# Swapping nanobody residues against a helix-turn-helix protein

The surface covered in this study was largely helical, mixing charged and polar side chains with tyrosines and a few aliphatic residues. It belonged to a sigma factor-like helix-turn-helix DNA-binding protein from Phascolarctobacterium, possibly a single domain of it. The binder was a 125-residue nanobody.

Target sequence: MIRNEHTAEEHAGLVTSFNAPFFSAVLEEAKITPRQVEICELKFIKGMTNYQIAAELNVSVKTVDKELNTAYKRITNVLSFL

Starting nanobody: QVQLQESGGGLVQAGGSLRLSCTTSGFNVNFNLISWFRQAPGEEREFVGAINAGDGSTYYADSVKGRFTISRDNAKNTFYLQMNSLKTEDTAVYYCAAIFSGTELYDDDDFYGYWGQGTQVTVSS

Here is the predicted structure of the unmutated complex.
């Protein structure tokens, strides 16, 4: 089994931002999909591991990883303009 | 933002060795996996190998296993691809790529969101 994951404190900065009401404008500008929002909330607000999120949503962990990477890239891109 | 830059490509004789570097900037948060891919002219891009940024574990495509080694310089945010016993079939543009959050190995190039611009490796007979 290959386990190539970085599980350290990857959510710290986003957890603070994701809870803020003004952050919804960032999500809209980044064109984050409702599924991506759901996955990000489970990850960064509820603190679930990617495996737990996959089980909760009945999808593969690959799907969870892909959605998180897409969302993160879009969010950080928008934040770089602020 | 996050930037990846490859270096170290060039012309080398078959049987020789070459070391490529992938330098990351702004990429110090939330990455899990750094991978090397290559693409020869007229071919699809193919996975070469990967390193887990956290624990340093590595994985390689069968075509390069035993000849290529991926390593990291923790002090410089730099990842290396050491290529030994090079063959003319290794001639390609080599790319490094990254994932912010990865649970498993992903050898599908479609999965990676961040890419360098590539460095040419040419192996002459």
């Amino acid at each position: 089994m290959i386990r190539n994951e970085h599980t350290a404190e990857e959510h710290a900065g986003l957890v603070t931002s994701f809870n803020a009401p003004f952050f919804s404008a960032v999500l809209e500008e980044a064109k984050i999909t409702p599924r991506q929002v759901e996955i990000c909330e489970l990850k960064f607000i509820k603190g679930m591991t990617n495996y737990q999120i996959a089980a909760e949503l009945n999808v593969s962990v690959k799907t969870v990883d892909k959605e998180l990477n897409t969302a993160y890239k879009r969010i950080t891109n928008v934040l770089s303009f602020l | 933002q996050v930037q990846l830059q490859e270096s170290g490509g060039g012309l080398v004789q078959a049987g020789g060795s070459l070391r490529l570097s992938c330098t990351t900037s702004g990429f110090n948060v939330n990455f899990n996996l750094i991978s090397w891919f290559r693409q020869a002219p007229g071919e699809e891009r193919e996975f070469v190998g990967a390193i887990n940024a956290g624990d340093g574990s590595t994985y390689y495509a069968d075509s390069v296993k035993g000849r290529f080694t991926i390593s990291r310089d923790n002090a410089k945010n730099t990842f290396y691809l050491q290529m030994n016993s090079l063959k003319t079939e290794d001639t390609a543009v080599y790319y490094c790529a990254a994932i912010f959050s990865g649970t498993e190995l992903y050898d599908d190039d479609d999965f990676y969101g961040y890419w360098g611009q590539g460095t040419q490796v040419t192996v002459s007979s």

All structures and effects on binding here were estimates from computation, not measured results. Numbering ran sequentially along each chain rather than by an antibody scheme. Each candidate was made from, and compared with, the best design so far, called the parent sequence.

## Candidate 1: G113L

G113L, in the nanobody's CDR3 loop, was predicted to be beneficial and became the parent sequence. The starting design had no reliable placement on the target. Leu113 now rested against target Asn69 and Lys73, with a backbone hydrogen bond to the lysine. Replacing glycine may have both added contact surface and restrained the loop.

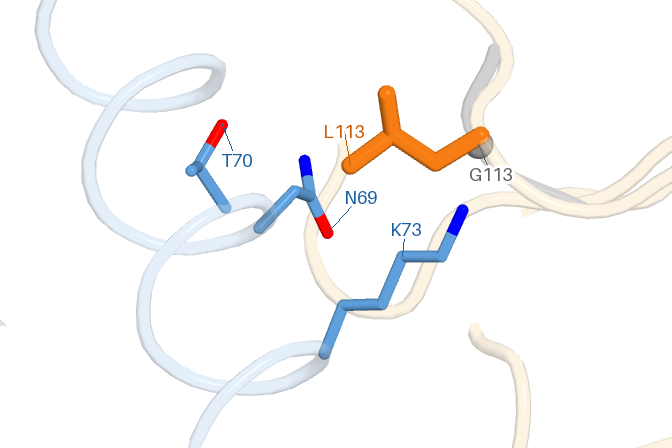
G113L, with the old residue in gray, the new one in orange, and target Asn69, Thr70 and Lys73 in blue. Throughout, dashed lines are the polar contacts of just the one model drawn; the discussion ignores those that don't recur across predictions.

## Candidate 2: G102D

G102D, also in CDR3, was predicted to be severely damaging and was discarded. Gly102 had only grazed target Asp65, yet with aspartate there the nanobody could no longer be placed with confidence. Crowding, charge repulsion or a need for glycine's unusual backbone angles could each have been responsible.

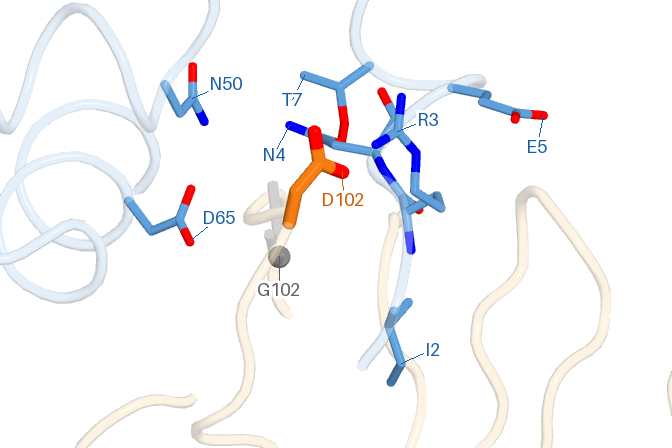
G102D laid onto the parent's pose, with target Asn50, Asp65 and N-terminal residues including Arg3 and Glu5.

## Candidate 3: L105P and L113N

The CDR3 swaps L105P and L113N came out ahead in the prediction, and both were carried forward. Neither leucine nor proline at 105 touched the target consistently. Asn113 still lay against target Lys73 but lacked leucine's Asn69 contact and backbone hydrogen bond.

The nanobody also shifted, so that its Val29 met target Tyr72 while its Tyr114 left Lys73. These contacts did not explain the gain. Proline may have stiffened the loop, but neither swap could be credited alone.

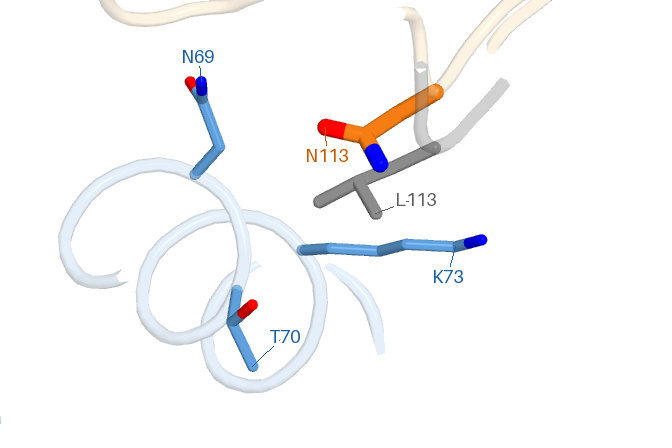
L113N beside target Asn69, Thr70 and Lys73.

## Candidate 4: I99A

I99A, in CDR3, was predicted to be advantageous and joined the parent sequence. Ile99 had leaned on target Asn69, which alanine scarcely reached. Less contact therefore did better, perhaps because removing a branched hydrophobic group let the neighboring backbone settle against this polar residue.

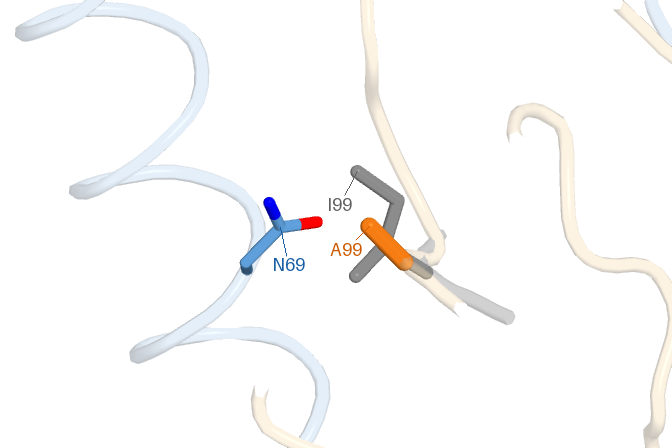
I99A beside target Asn69.

## Candidate 5: S101N and N113T

With S101N and N113T in CDR3, predicted binding was much weaker, and the parent stood. Ser101 had hydrogen-bonded to target Asn50 and Asp65, nestled against Asp65 and Leu68, and bonded through its backbone to Asn69. Asparagine kept the bonds but lost the close packing.

Asn113, which in this parent touched target Lys73 and made a backbone hydrogen bond to it, gave way to a threonine that only skimmed Asn69 and Lys73. Nanobody Phe100 also lost its backbone bond to Asn69. Either swap could have contributed.

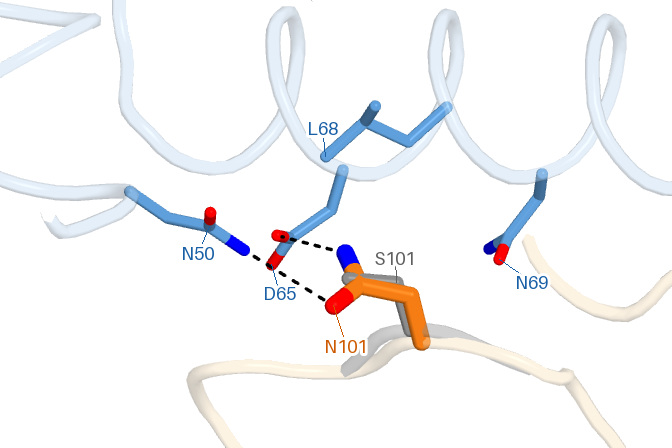
S101N among target Asn50, Asp65, Leu68 and Asn69.

## Candidate 6: S101R

S101R came out far behind in the prediction and was dropped. Arginine gave up serine's contacts with target Asn50, Asp65 and Leu68 and formed a salt bridge with Glu9. The nanobody moved, bringing its Asn30 against target Thr7 and its Phe100 against Ala8 and Lys73, while Phe100 again lost its backbone bond to Asn69. The long side chain probably could not fit where serine had sat, and the new contacts did not compensate.

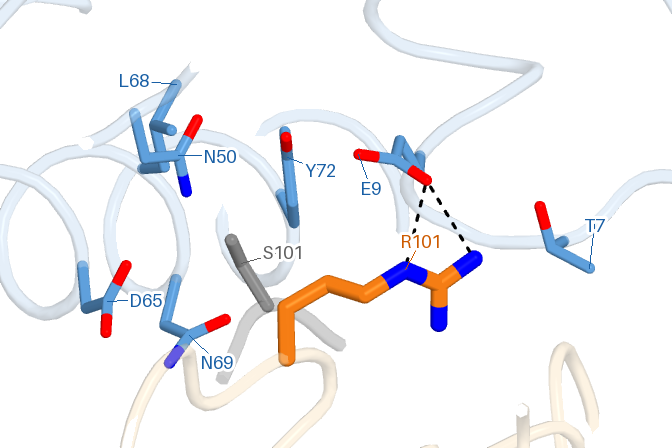
S101R with target residues including Glu9, Asn50, Asp65 and Asn69.

## Candidate 7: N28L

N28L, in CDR1, was predicted to be neutral and was not kept. Asn28 had brushed target Tyr72, whereas leucine made a backbone hydrogen bond to it and rested on Thr76. The added contacts brought no evident benefit, suggesting that this position contributed little.

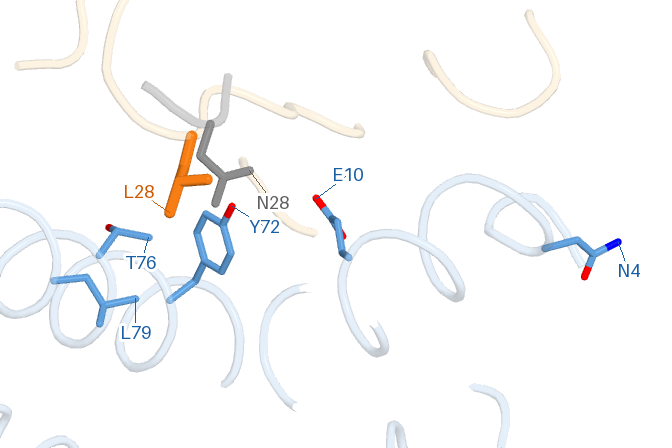
N28L with target Asn4, Glu10, Tyr72, Thr76 and Leu79.

## Candidate 8: F100V

The CDR3 swap F100V was predicted to be tolerated, leaving the parent unchanged. Like phenylalanine, valine lay against target Tyr72 and made the backbone bond to Asn69. Nanobody Tyr106 also gained a hydrogen bond to the backbone of target Lys62. An aromatic ring thus seemed dispensable at position 100.

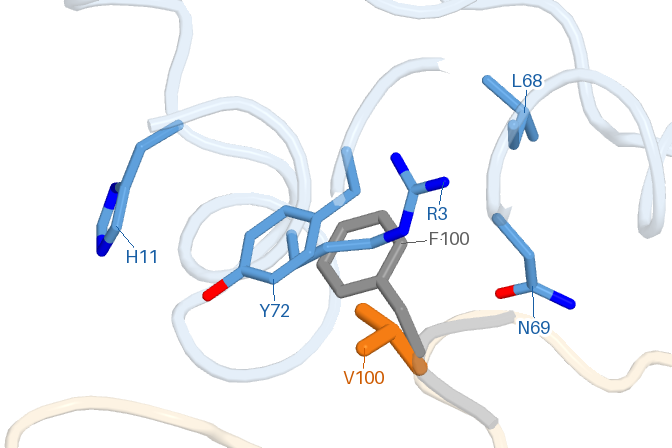
F100V with target Arg3, His11, Leu68, Asn69 and Tyr72.

## Candidate 9: S101Q and F111H

Together, S101Q and F111H were predicted to be strongly deleterious, and neither was retained. Glutamine kept most of serine's contacts but lost the hydrogen bond to target Asp65. Farther along CDR3, Phe111 had covered target Lys62, Asp65 and Lys66. Histidine left Asp65 but stayed on the lysines, adding hydrogen bonds to the Lys62 backbone and, through its own backbone, to Asn69.

The nanobody shifted, and its Phe100 lost the backbone bond to Asn69. The resemblance to S101R suggested crowding at 101, without clearing the histidine.

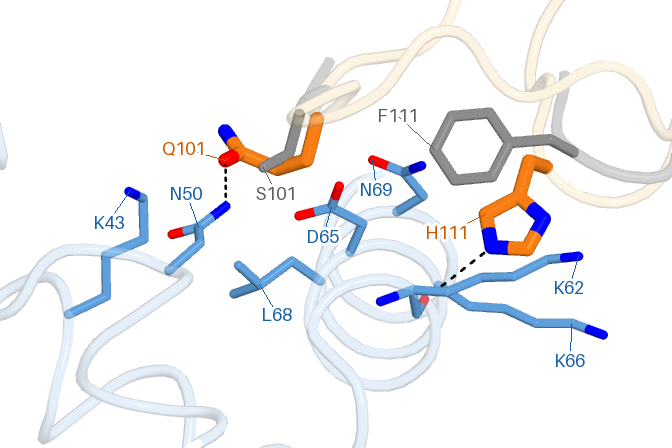
S101Q and F111H with target residues including Asn50, Lys62, Asp65, Lys66 and Asn69.

## Candidate 10: G102P

Predicted binding was far weaker with G102P, which was discarded. Where glycine had allowed a light touch on target Asp65, proline left no dependable binding arrangement. Since proline is uncharged, repulsion could not explain both swaps at 102. Limited room or a need for glycine's backbone freedom fitted both.

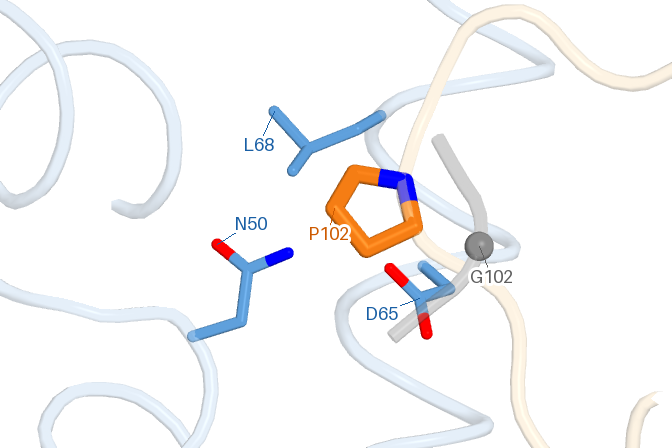
G102P laid onto the parent's pose, with target Asn50, Asp65 and Leu68.

## Candidate 11: S101T

S101T came out behind in the prediction, so serine stayed. Threonine preserved the bonds to target Asn50 and Asn69 and the packing against Asp65 and Leu68, but lost the hydrogen bond to Asp65. Its extra methyl group may have turned the hydroxyl away, implying that even a small increase in size was costly here.

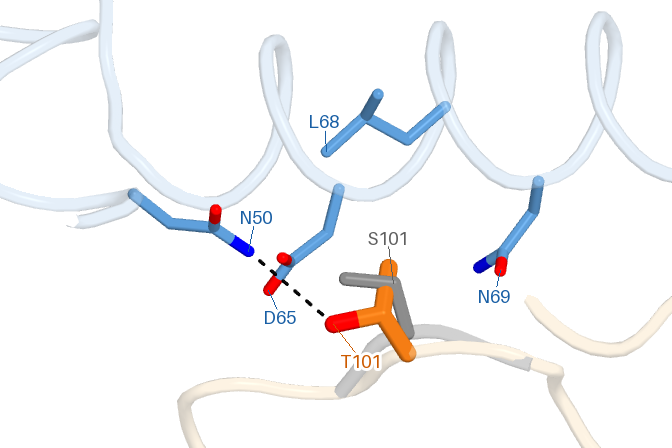
S101T among target Asn50, Asp65, Leu68 and Asn69.

## Candidate 12: F111D

F111D was predicted to be deleterious and was not adopted. It exchanged the ring's packing across target Lys62, Asp65 and Lys66 for salt bridges to both lysines. Nanobody Asp110 also paired with Lys66, and nanobody Asn113 bonded to the backbone of target Asn69.

Exposed salt bridges often gain little, because the charges must give up contact with water. Covering the lysines' hydrocarbon stems with a ring was apparently worth more.

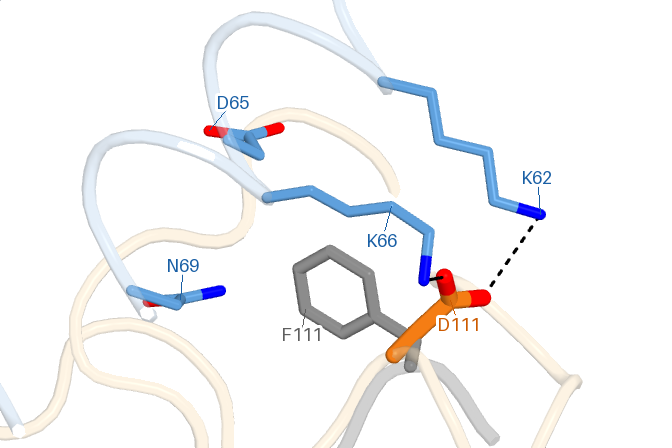
F111D beside target Lys62, Asp65, Lys66 and Asn69.

## Candidate 13: T103N

T103N, in CDR3, weakened predicted binding and was dropped. Thr103 had hydrogen-bonded to target Asn50 and Asp65 while fitting against Tyr51 and Val61. Asparagine touched all of these and kept the side-chain and backbone bonds to Asp65, but lost the bond to Asn50. Threonine's compact pairing of hydroxyl and methyl groups probably suited this partly polar, partly hydrophobic spot better.

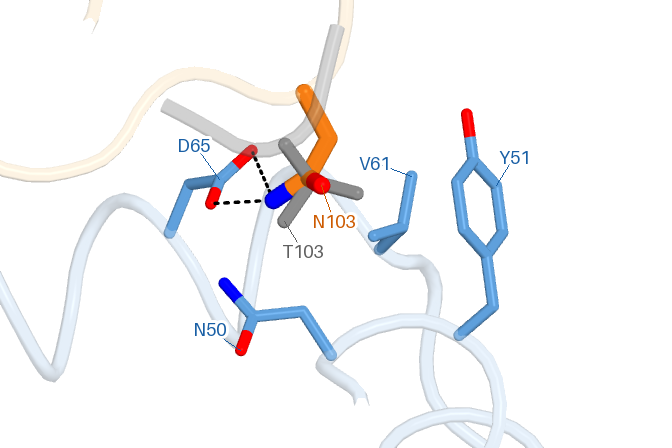
T103N among target Asn50, Tyr51, Val61 and Asp65.

## Candidate 14: F100M and F111Y

F100M with F111Y came out about level in the prediction, and the parent remained. Met100 reproduced phenylalanine's contacts with target Asn69 and Tyr72. Tyr111 still covered Lys62, Asp65 and Lys66 and added a hydrogen bond to Asn69, while nanobody Ser101 lost its packing against Asp65. Each swap seemed to preserve its position's main role, although offsetting effects were possible.

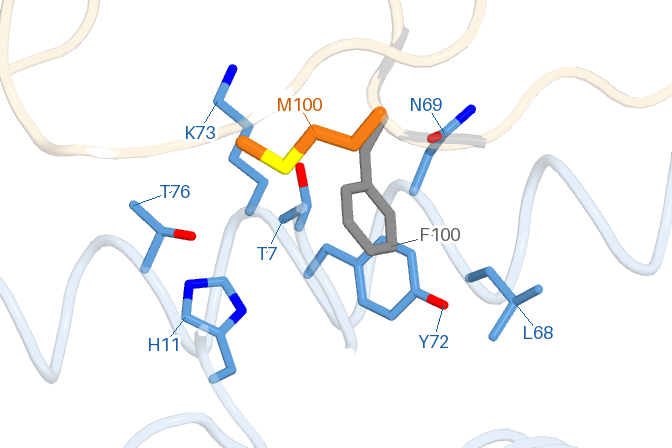
F100M with target residues including Leu68, Asn69, Tyr72 and Lys73.

## Candidate 15: N28L and F100Y

The combination of N28L and F100Y was predicted to be neutral and was not carried forward. Leu28 traded asparagine's faint contact with target Tyr72 for Ala8, His11 and Thr76. Tyr100 kept phenylalanine's contacts and added target Ala8 and Lys73. Nanobody Phe27 and Asn30 reached target Ser80 and Thr7, respectively, and nanobody Asn113 bonded to the Asn69 backbone. The contacts did not reveal why this wider footprint brought no gain.

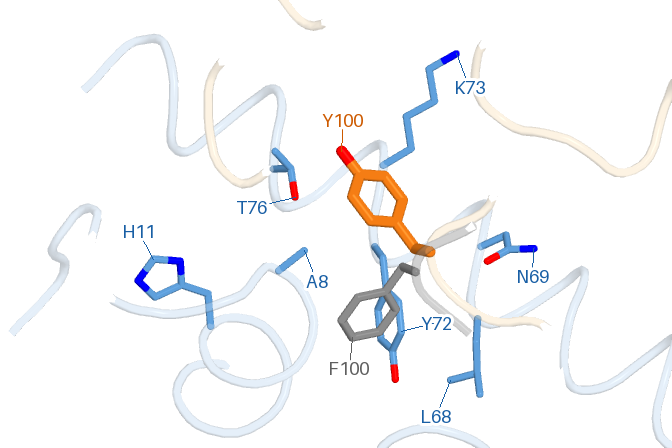
F100Y with target residues including Ala8, Asn69, Tyr72 and Lys73.

## Candidate 16: N28Y

N28Y left predicted binding about the same, and the parent was kept. A glancing contact with target Tyr72 became equally faint ones with Asn4 and His11. The large ring apparently found nothing to settle against.

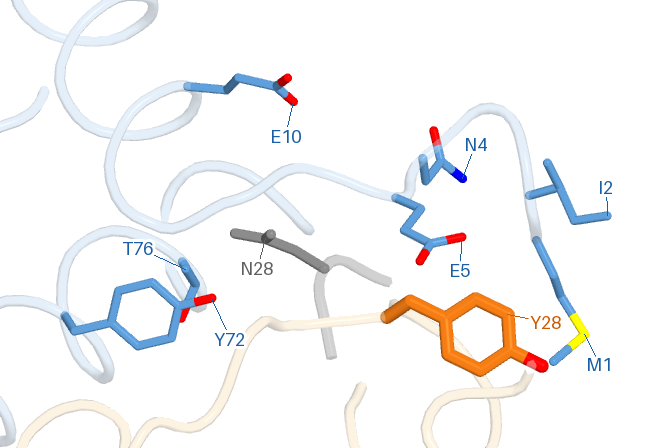
N28Y with target residues including Asn4, Glu10, Tyr72 and Thr76.

## Candidate 17: F100M and S101H

F100M with S101H was predicted to be damaging and was discarded. Met100 again maintained the contacts with target Asn69 and Tyr72. His101 touched Glu9, Lys43, Asp65, Leu68 and Asn69 and kept its backbone bond, but replaced serine's hydrogen bonds to Asn50 and Asp65 with one to Glu9. Histidine was the likelier cause, since methionine had been tolerated alongside F111Y, though neither swap was tested alone.

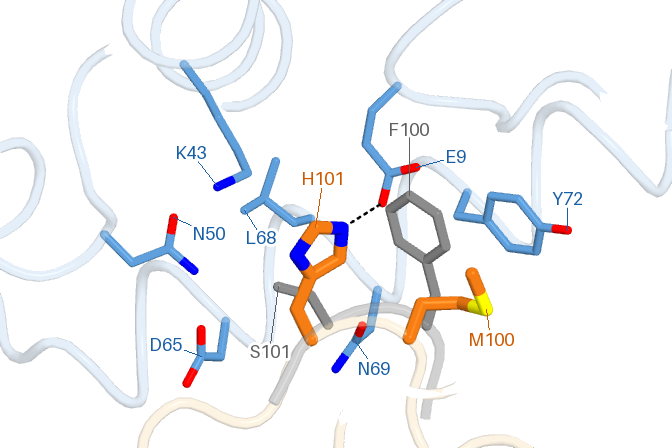
S101H and F100M with target residues including Glu9, Asn50, Asp65, Asn69 and Tyr72.

## The resulting design

Candidate 4 was the best overall, differing from the start by I99A, L105P and G113N. It came out far ahead of the start in the prediction, with moderate confidence in its modelled interface.

Final nanobody: QVQLQESGGGLVQAGGSLRLSCTTSGFNVNFNLISWFRQAPGEEREFVGAINAGDGSTYYADSVKGRFTISRDNAKNTFYLQMNSLKTEDTAVYYCAAAFSGTEPYDDDDFYNYWGQGTQVTVSS

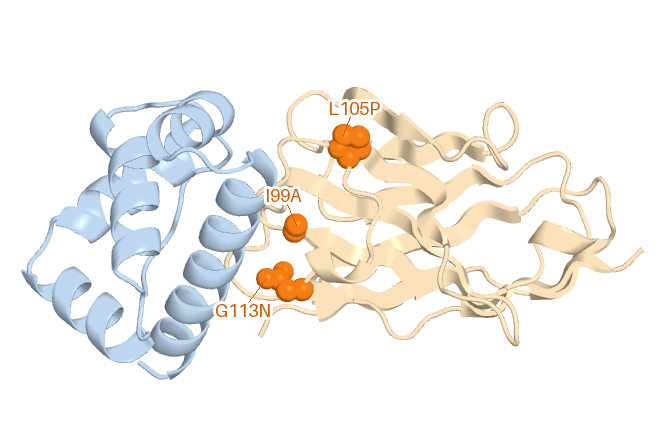
The final complex, with the target in pale blue, the nanobody in pale orange, and side chains that differ from the start as orange spheres.

## What this target wanted from a binder

The predictions favored an interface carried by CDR3 and centered on Ser101, Gly102 and Thr103: small hydroxyl side chains bonded to target Asn50 and Asp65, with glycine between them. Nanobody position 100 accepted several hydrophobic or aromatic side chains against target Tyr72, all preserving the backbone bond to Asn69. Position 111 did best with phenylalanine, or apparently tyrosine, across target Lys62 and Lys66, and alanine was preferred to isoleucine at 99.

Around this center, nanobody Glu104 hydrogen-bonded to target Tyr51, Tyr106 engaged target Lys62 and Asp65, and Asp108 formed a salt bridge with target Lys62, although none of these was varied. Nanobody Asn113 and Tyr114 both rested on target Lys73 in the final model.

The predictions argued against enlarging Ser101, replacing Gly102, putting asparagine at 103, or trading the ring at 111 for a negative charge. Extra CDR1 contacts offered no evident advantage, so a close fit around target Asn50, Asp65 and Asn69 appeared to matter more than a broader footprint.